The target is uracil-DNA glycosylase from Bacillaceae, possibly a single domain of it.

Target sequence (residues unprefixed below): MISNKYQVCATCIHFQSTRTDQRMTYRCKRLGFETKPDYSFDCWTPTDTVIKLMKKRGDLPNDERT

Starting antibody Fv (heavy chain H:, light chain L:, each numbered sequentially): VH: QVQLVQSGAEVKKPGSSVKVSCKASGGSISNHKVSWVRQAPGQGLEWMGWILMVIDMTNYAQKFQGRVIITADESSNTAYMELNSLKSEDTAVYYCAKSHSERFRYRPPDPASYLDIWGQGTMVTVSS VL: DIVLTQTPLSLPVSLGDQASISCRSSQSALDSNSKDNFHWYLQKPGQSPKLLIYKVSNRFSGVPDRFSGSGSGTDFTLKISRVEAEDLGVYFCSQDDDSDQFTFGAGTKLELK

In silico complex, binder last:
């Protein structure tokens, strides 16, 4: 059961968008395959920018541990 | 059981702009692409672009690049489509539609996007 | 740019008939070796389009099993084994691409003779 609205490829540190012949393609750099921006994978790791956005919106799912 | 509800019909003059809203209820669509598709009277479907609300990521059809602006208010679960410099040829029903997305553990076979939930449509009439 | 060509544009039928609608993509068969990116939508009179078949042959939730999709390369087919009154309307094929853009065919109107 996953309810994290941020958990999509477009917010992942491994997301790669590439312009080829005037076209954009999307890949997962870690897993090496083509994906879509709104696909979701269990190995998701948000970018630092997305983490800041989650904090700004009050959307952090759990307390941080140090 | 997501539903997409669009704003009401509009009558516009050539050269003006229109902004159509698309509000989701019954669930968040922040993590889904929301597309805008139009249909001129008696004609087929024409994709205009999409937005991924959670980060305001957009993608536009080349035909509409420079004239269409797709935005969202993530906190109200609402997408917007603004079409500028209206012409009589822009008279159409404008639909919003949500892409289906899935969660995968492993590499998916052949990625694809398809529109699983559609709004009721908004008639925009451009006449002088 | 991908162009989808549907045939026929109008398909008159009697209830109970079998119906077949074709869609051809301008995209090369060589480029489509792994493509499952074809879909079918039905727009009933006065309604929004609704998803019918996704990824060539998968029926969307609630779609009766009298609908079947097939195809490979650039040629795709939707079949209805026994047309019912609620099946009347306009059928659109659709293709998405690796840039996550969409294309629709011109539509096939399924109508009573």
């Amino acid at each position: 059961m996953i309810s994290n609205k941020y958990q999509v490829c477009a917010t992942c540190i491994h997301f790669q968008s590439t312009r080829t012949d005037q076209r954009m393609t999307y890949r997962c750099k870690r897993l090496g395959f083509e994906t879509k921006p709104d696909y979701s994978f269990d190995c998701w790791t948000p970018t630092d920018t997305v983490i800041k956005l989650m904090k700004k919106r009050g959307d952090l799912p759990n307390d941080e541990r140090t | 059981q997501v539903q997409l509800v669009q704003s009401g019909a509009e009558v516009k003059k050539p050269g003006s702009s229109v902004k159509v809203s698309c509000k989701a209820s019954g669930g968040s669509i922040s993590n889904h692409k929301v597309s805008w598709v139009r249909q001129a009277p008696g004609q087929g479907l024409e994709w205009m672009g999409w937005i991924l609300m959670v980060i305001d990521m957009t993608n536009y059809a080349q035909k509409f690049q420079g004239r269409v602006i797709i935005t969202a208010d993530e906190s109200s679960n609402t997408a917007y489509m603004e079409l500028n410099s209206l012409k009589s040829e822009d008279t159409a029903v404008y639909y919003c539609a949500k892409s289906h997305s899935e969660r995968f553990r492993y590499r998916p076979p052949d990625p694809a996007s398809y529109l699983d939930i559609w709004g009721q449509g908004t008639m925009v009439t451009v006449s002088s | 740019d991908i162009v989808l060509t549907q045939t026929p544009l109008s398909l008159p039928v009697s209830l109970g008939d079998q119906a077949s609608i074709s869609c051809r993509s301008s995209q090369s068969a060589l480029d489509s070796n792994s493509k499952d990116n074809f879909h079918w939508y039905l727009q009933k009179p006065g309604q929004s389009p609704k998803l019918l078949i996704y990824k060539v042959s998968n029926r969307f939730s609630g779609v009766p099993d009298r609908f079947s999709g097939s195809g490979s390369g650039t040629d795709f087919t939707l079949k209805i084994s026994r047309v019912e009154a609620e099946d009347l309307g306009v059928y659109f094929c659709s293709q998405d691409d690796d840039s996550d853009q969409f294309t629709f065919g011109a539509g096939t109107k399924l109508e009573l003779k």

All structures and binding outcomes here are computed, and none has been checked by experiment.

## Mutant 1

H:Ile55 in CDR-H2 packs against Ala10 and Thr11, and L:Asp96 in CDR-L3 forms a salt bridge with Lys36. How should H:Ile55Lys/L:Asp96Tyr rank against the starting design, our first incumbent?

Prediction: Far below it. No reliable pose emerges. Putting a charge against a small, largely nonpolar patch and removing a salt bridge could each contribute.

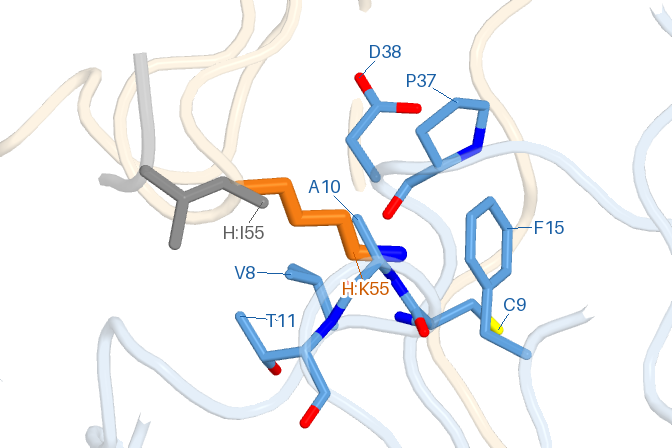
H:Ile55Lys laid onto the incumbent's pose near Ala10 and Thr11, with the old side chain gray, the new one orange and target residues blue. Here and below, any dashes link polar atoms that lie close in one sampled model; the text follows the consensus of the predictions, so the two can differ.

## Mutant 2

H:Arg105 in CDR-H3 grazes Asp42. L:Asp98 pairs with Arg23 and packs against Thr25, but lies near the like-charged Glu34. Does H:Arg105Lys/L:Asp98Asn bind more tightly or more loosely than the incumbent?

Prediction: Neither; it binds about as well, and the incumbent stays. H:Lys105 still grazes Asp42, while L:Asn98 only brushes its neighbors. Losing an attraction and a repulsion together may cancel out.

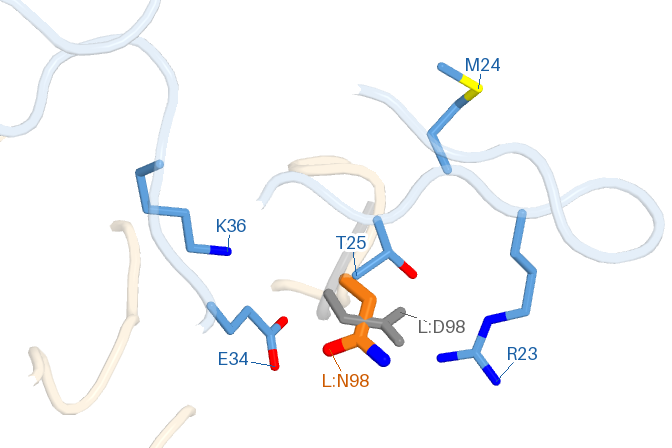
L:Asp98Asn beside Arg23, Thr25 and Glu34.

## Mutant 3

H:Lys33 in CDR-H1 forms a salt bridge and a backbone hydrogen bond with Asp38. H:Phe104 packs against Tyr39 and Phe41 and pairs backbones with Ser40. What does H:Lys33Pro/H:Phe104His do to binding strength?

Prediction: It decreases, and the complex cannot be placed confidently. Proline lacks a backbone NH and may distort the loop, while histidine offers the aromatic patch less hydrophobic surface.

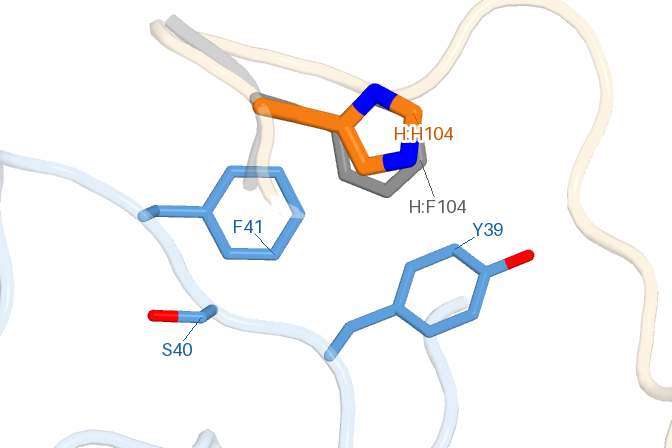
H:Phe104His beside Tyr39, Ser40 and Phe41.

## Mutant 4

In CDR-L3, L:Asp98 pairs with Arg23, L:Ser99 hydrogen-bonds to the Met24 backbone, and L:Asp100 pairs with Lys36. Is L:Asp98Leu/L:Ser99Val/L:Asp100Phe an improvement?

Prediction: No, a regression, with no dependable pose. Hydrophobic side chains probably suit this stretch poorly, since it presents positive charges and backbone groups that need polar partners.

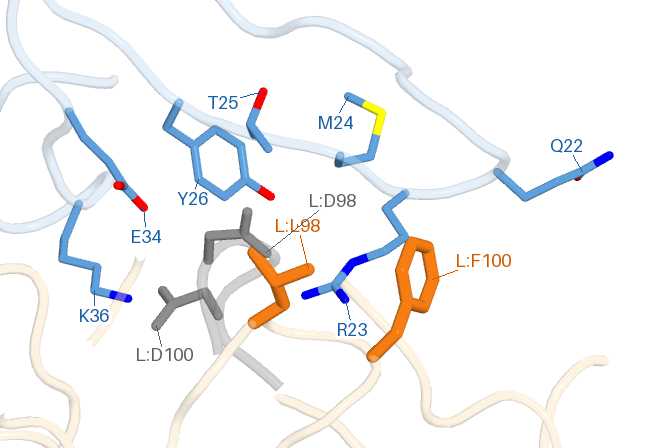
L:Asp98Leu and L:Asp100Phe laid onto the incumbent's pose near Arg23 and Lys36.

## Mutant 5

H:Leu52 rests on Pro37, and H:Pro108 lies against Phe33, Tyr39 and Phe41. Would swapping the incumbent for H:Leu52Gln/H:Pro108Asn improve our hit?

Prediction: No, a large setback. The binding arrangement becomes uncertain. Both mutations put polar amides against nonpolar rings, plausibly shedding water without good hydrogen bonds in return.

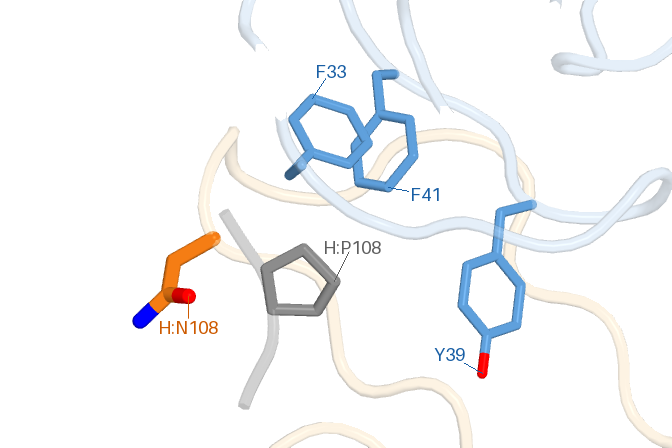
H:Pro108Asn facing Phe33, Tyr39 and Phe41.

## Mutant 6

H:Ser30 touches Lys5, H:Met57 packs against Tyr26 and Pro37, and L:Asp100 forms a salt bridge with Lys36. Compared with the incumbent, has H:Ser30Thr/H:Met57Phe/L:Asp100Ser improved binding?

Prediction: No, binding has declined, and no convincing pose is found. A rigid ring may fit less well than flexible methionine, though the three effects cannot be separated.

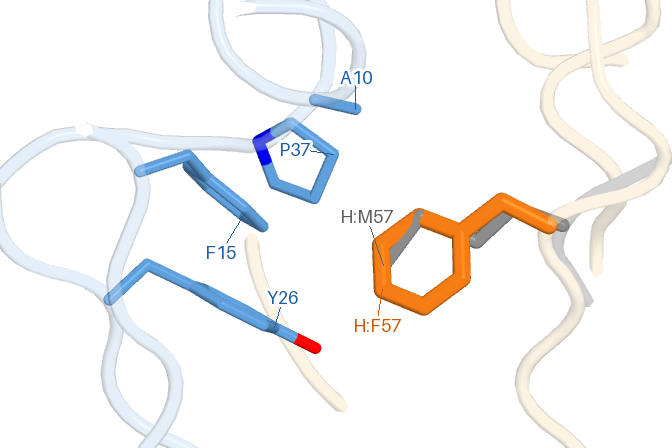
H:Met57Phe among Phe15, Tyr26 and Pro37.

## Mutant 7

H:Pro111 in CDR-H3 packs against Glu34, Lys36 and Tyr39, while L:Asp98 sits between Arg23 and Glu34. Where should H:Pro111Leu/L:Asp98Ser rank against the incumbent?

Prediction: Above it, so both mutations carry forward. H:Leu111 keeps proline's contacts and adds Thr35. L:Ser98 gives up the salt bridge, escapes Glu34's repulsion and hydrogen-bonds to the Met24 backbone. Fuller packing, the new bond or both may account for the gain.

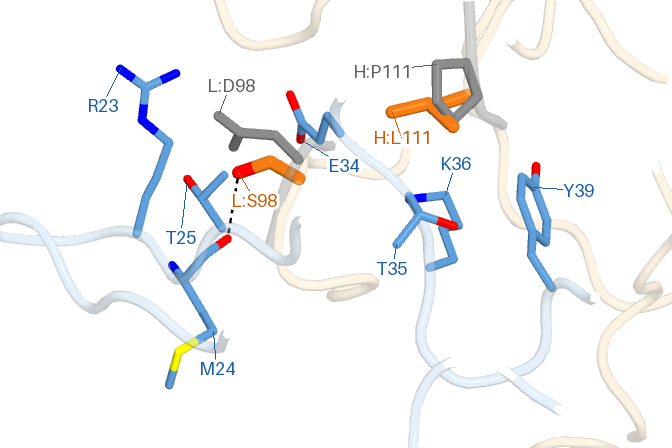
H:Pro111Leu and L:Asp98Ser with Met24, Glu34, Thr35 and Lys36.

## Mutant 8

H:Val54 packs against Tyr6 and makes a backbone hydrogen bond to Arg57. H:Phe104 lies on Tyr39 and Phe41. Is H:Val54Arg/H:Phe104Trp a tighter or looser binder than the incumbent?

Prediction: Much looser, without a trustworthy pose. Arginine brings positive charge near Lys5 and Arg57, and tryptophan may be too bulky for its site.

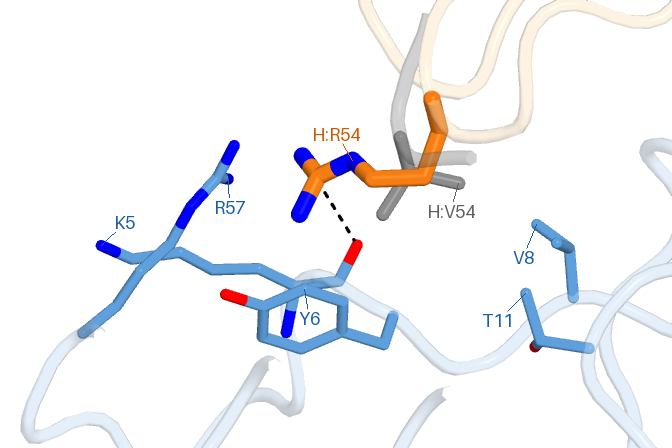
H:Val54Arg near Lys5, Tyr6 and Arg57.

## Mutant 9

H:Lys33 pairs with Asp38, and H:Pro108 covers Phe33, Tyr39 and Phe41. How does H:Lys33Arg/H:Pro108Leu affect binding strength?

Prediction: It decreases. H:Arg33 keeps the salt bridge and adds a backbone hydrogen bond, but H:Leu108 reaches only Phe33. H:Pro109 takes over the aromatic patch, while H:Arg107 leaves Phe33, H:Leu111 leaves Tyr39 and H:Ser30 leaves Lys5. Removing the proline may reshape CDR-H3 unfavorably.

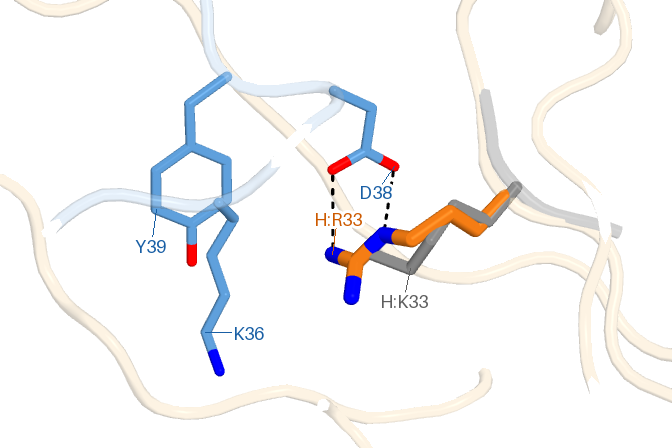
H:Lys33Arg beside Lys36, Asp38 and Tyr39.

## Mutant 10

H:Leu52 contacts Pro37, and H:Leu111 lies along Glu34, Thr35, Lys36 and Tyr39. Does H:Leu52Ser/H:Leu111Phe represent an improvement?

Prediction: No, a large regression, and the pose is unresolved. Serine probably leaves Pro37 poorly covered, the second polar replacement here to accompany a loss. Phenylalanine may also crowd the leucine's site.

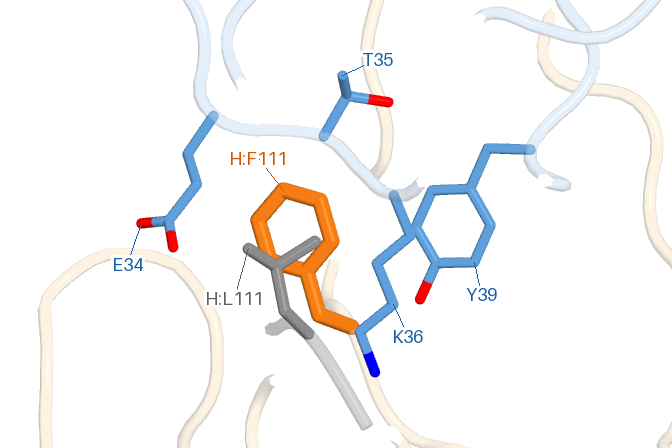
H:Leu111Phe beside Glu34, Thr35, Lys36 and Tyr39.

## Mutant 11

H:Ser30 touches Lys5, H:Phe104 packs against Tyr39 and Phe41, and L:Asp100 pairs with Lys36 near the like-charged Asp38. Would H:Ser30Asn/H:Phe104Leu/L:Asp100Gly give us a better hit?

Prediction: No, a severe setback, with no credible docking. Leucine lacks a flat ring to lay against the aromatics, and glycine offers Lys36 no side-chain partner; either could matter.

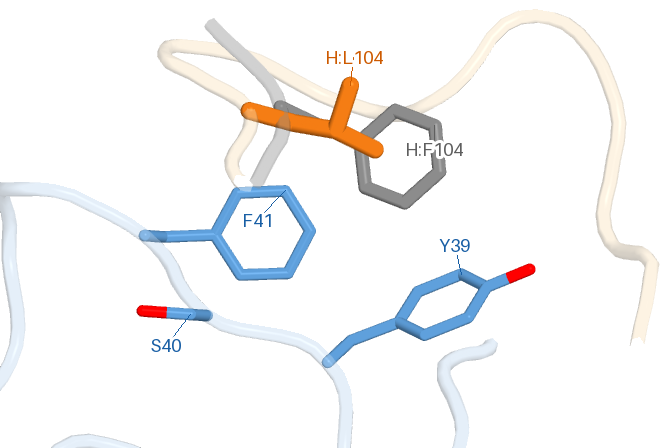
H:Phe104Leu with Tyr39, Ser40 and Phe41.

## Mutant 12

H:Lys33 forms a salt bridge with Asp38, while H:Val54 contacts Tyr6 and Arg57. Does H:Lys33Asp/H:Val54Ile improve on the incumbent's binding?

Prediction: Yes, binding improves, and this becomes the incumbent. H:Ile54 keeps valine's contacts and adds packing against Lys5. H:Asp33 makes a backbone hydrogen bond to Asp38 despite their like charges. Elsewhere, H:Ser99 bonds to Asp38, H:Trp50 packs against Pro37 and H:Arg105 pairs with Asp42, though H:Ser30, H:Arg107 and H:Pro108 lose contacts. The gains may outweigh the repulsion, but do not show that aspartate itself helps.

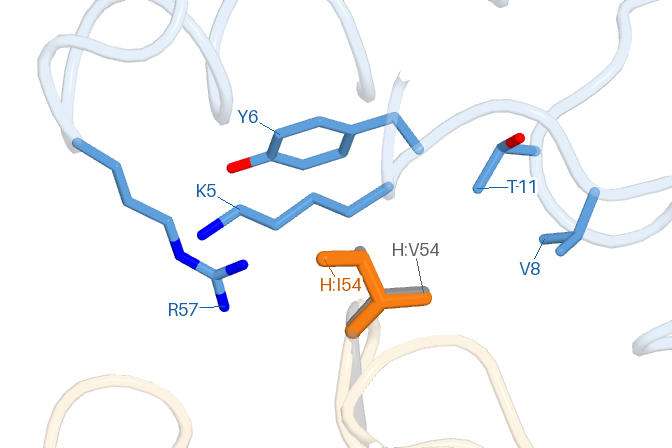
H:Val54Ile with Lys5, Tyr6 and Arg57.

## Mutant 13

H:Ser30 grazes Lys5, H:Asp110 makes a backbone hydrogen bond to Tyr39, and H:Leu111 packs along Glu34, Thr35 and Lys36. How should H:Ser30Gly/H:Asp110Ala/H:Leu111Glu rank against the incumbent?

Prediction: Far below it, with no well-defined pose. Glutamate replaces hydrophobic packing with a negative charge beside Glu34, a likely penalty, and losing H:Asp110 might alter the loop's shape.

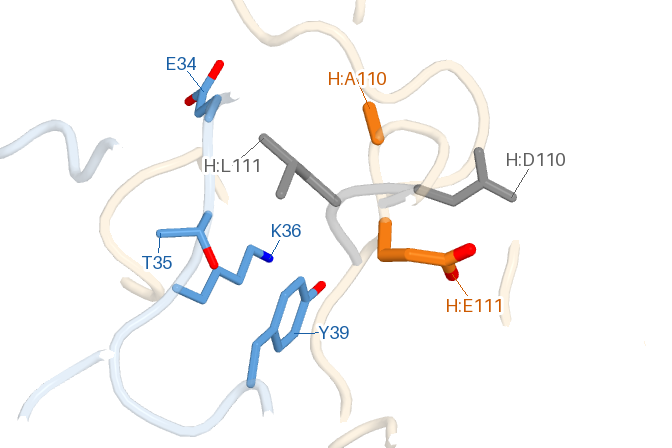
H:Asp110Ala and H:Leu111Glu near Glu34, Lys36 and Tyr39.

## Mutant 14

H:Arg105 pairs with Asp42, L:Asn33 in CDR-L1 brushes Glu34, and L:Asp100 pairs with Lys36 close to Asp38. Will H:Arg105Lys/L:Asn33Tyr/L:Asp100Ser bind more tightly or more loosely?

Prediction: More tightly, and all three mutations are kept. L:Tyr33, L:Ser100 and H:Ser113 now hydrogen-bond to Lys36, while H:Lys105 merely grazes Phe41 and Asp42. Neutral partners probably satisfy Lys36 without repelling Asp38. L:Asp100Ser also appears in the weaker mutant 6, so its value may depend on the accompanying mutations.

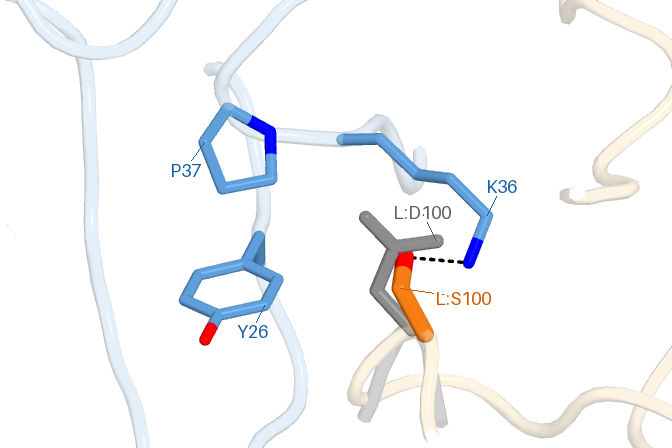
L:Asp100Ser near Tyr26, Lys36 and Pro37.

## Mutant 15

H:Phe104 packs against Tyr39 and Phe41 and pairs backbones with Ser40, while H:Tyr106 touches Cys43. What is the impact of H:Phe104Tyr/H:Tyr106Asp on binding strength?

Prediction: It is essentially unaffected, so the incumbent stays. H:Tyr104 preserves the packing and adds a backbone bond with Asp42. H:Asp106 leaves Cys43 and only skims Phe33, and H:Ser99 loses its bond to Asp38. Tyrosine seems to supply the ring shape that histidine, tryptophan and leucine do not.

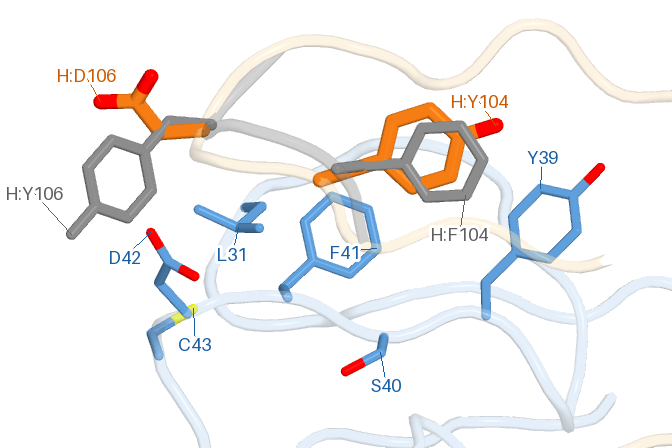
H:Phe104Tyr and H:Tyr106Asp near Tyr39, Phe41, Asp42 and Cys43.

## Mutant 16

H:Arg103 packs against Ser40 and forms a salt bridge with Asp42, while L:Asp96 now only grazes Lys36. Is H:Arg103Lys/L:Asp96Glu an improvement?

Prediction: No, a steep regression, and no pose is assigned with confidence. Both charges are conserved, so geometry may be responsible: lysine lacks arginine's broad hydrogen-bonding group, and glutamate is longer than aspartate.

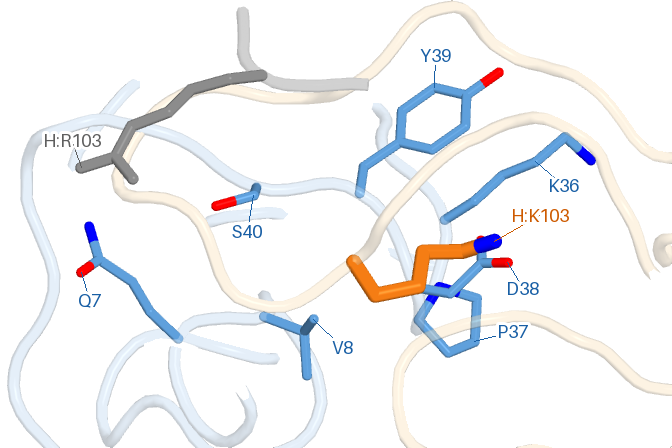
H:Arg103Lys laid onto the incumbent's pose near Asp38, Tyr39 and Ser40.

## Mutant 17

H:Leu111 packs against Glu34, Thr35, Lys36 and Tyr39, and L:Tyr33 hydrogen-bonds to Lys36. Would replacing the incumbent with H:Leu111Tyr/L:Tyr33Lys improve our hit?

Prediction: No, a major setback. H:Tyr111 bonds to the Glu34 backbone but leaves Lys36, and L:Lys33 makes no lasting target contact. H:Arg107 and H:Pro108 gain aromatic contacts, while H:Pro109 loses Phe33 and Tyr39 and H:Tyr106 loses Cys43. Depriving Lys36 of partners and shifting CDR-H3 probably outweigh the gains.

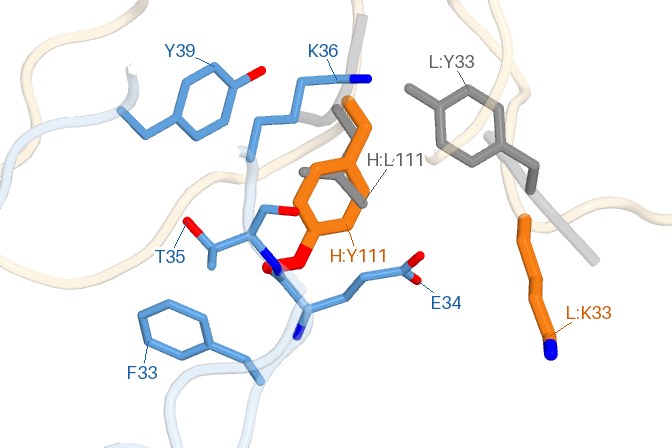
H:Leu111Tyr and L:Tyr33Lys around Glu34, Lys36 and Tyr39.

## Mutant 18

H:Ile55 packs against Ala10, H:Arg103 pairs with Asp42, and L:Ser98 bonds to the Met24 backbone. Relative to the incumbent, has H:Ile55Val/H:Arg103His/L:Ser98Pro improved binding?

Prediction: No, binding has declined sharply. H:Val55 hardly reaches Ala10 and Thr11, and H:His103 trades the salt bridge for hydrogen bonds to Ser40 and Asp42. L:Pro98 contacts Arg23 and Lys36, but both it and L:Ser99 lack the hydrogen bonds to Met24. H:Met57 also leaves Tyr26. The new contacts apparently cannot repay these losses.

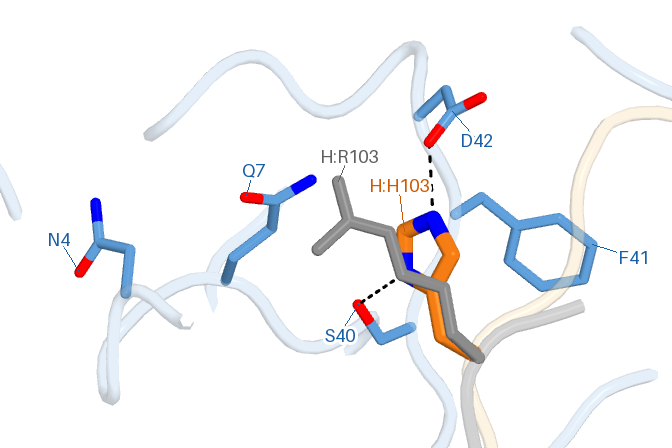
H:Arg103His beside Ser40, Phe41 and Asp42.

## The best design

Mutant 14 is the best overall, combining H:Lys33Asp/H:Val54Ile/H:Arg105Lys/H:Pro111Leu/L:Asn33Tyr/L:Asp98Ser/L:Asp100Ser. It is predicted to bind far better than the starting design, with moderate confidence in the interface.

Its sequence: VH: QVQLVQSGAEVKKPGSSVKVSCKASGGSISNHDVSWVRQAPGQGLEWMGWILMIIDMTNYAQKFQGRVIITADESSNTAYMELNSLKSEDTAVYYCAKSHSERFKYRPPDLASYLDIWGQGTMVTVSS VL: DIVLTQTPLSLPVSLGDQASISCRSSQSALDSYSKDNFHWYLQKPGQSPKLLIYKVSNRFSGVPDRFSGSGSGTDFTLKISRVEAEDLGVYFCSQDDSSSQFTFGAGTKLELK

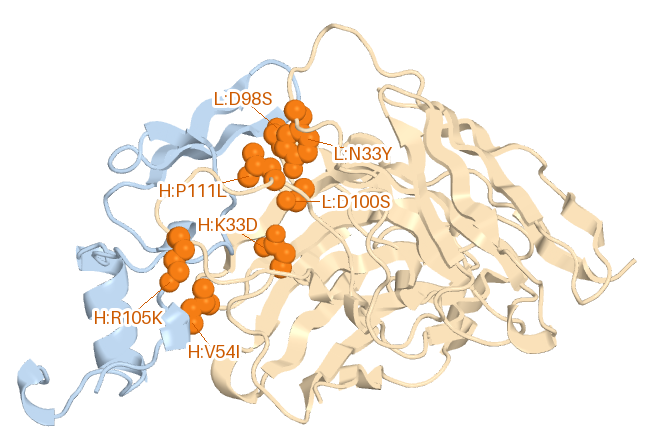
The whole final complex, with the target pale blue, the binder pale orange and side chains that differ from the start as orange spheres.

## What this target wants

Every mutant changes several residues, so individual preferences remain inferences. The predictions favor a CDR-H3 that covers Phe33, Tyr39 and Phe41 with H:Pro108, H:Pro109 and phenylalanine or tyrosine at H:104. They also favor H:Arg103 against Asp42 and H:Leu111 along Glu34 to Lys36. In CDR-H2, they favor aliphatic or flexible nonpolar side chains: H:Leu52 and H:Met57 on Pro37, H:Ile54 on Lys5 and Tyr6, and H:Ile55 on Ala10.

Small or neutral polar partners suit the light-chain side in these models: L:Ser98 and L:Ser99 for the Met24 backbone, and L:Tyr33 and L:Ser100 for Lys36. The salt bridges from H:33, H:105, L:98 and L:100 appear dispensable.

The predictions argue against polar or charged replacements at the hydrophobic CDR-H2 contacts, aromatic or acidic residues at H:111, and a hydrophobic CDR-L3 tip. They also discourage replacing H:Pro108, H:Arg103 or L:Asp96, even when the substitution looks conservative.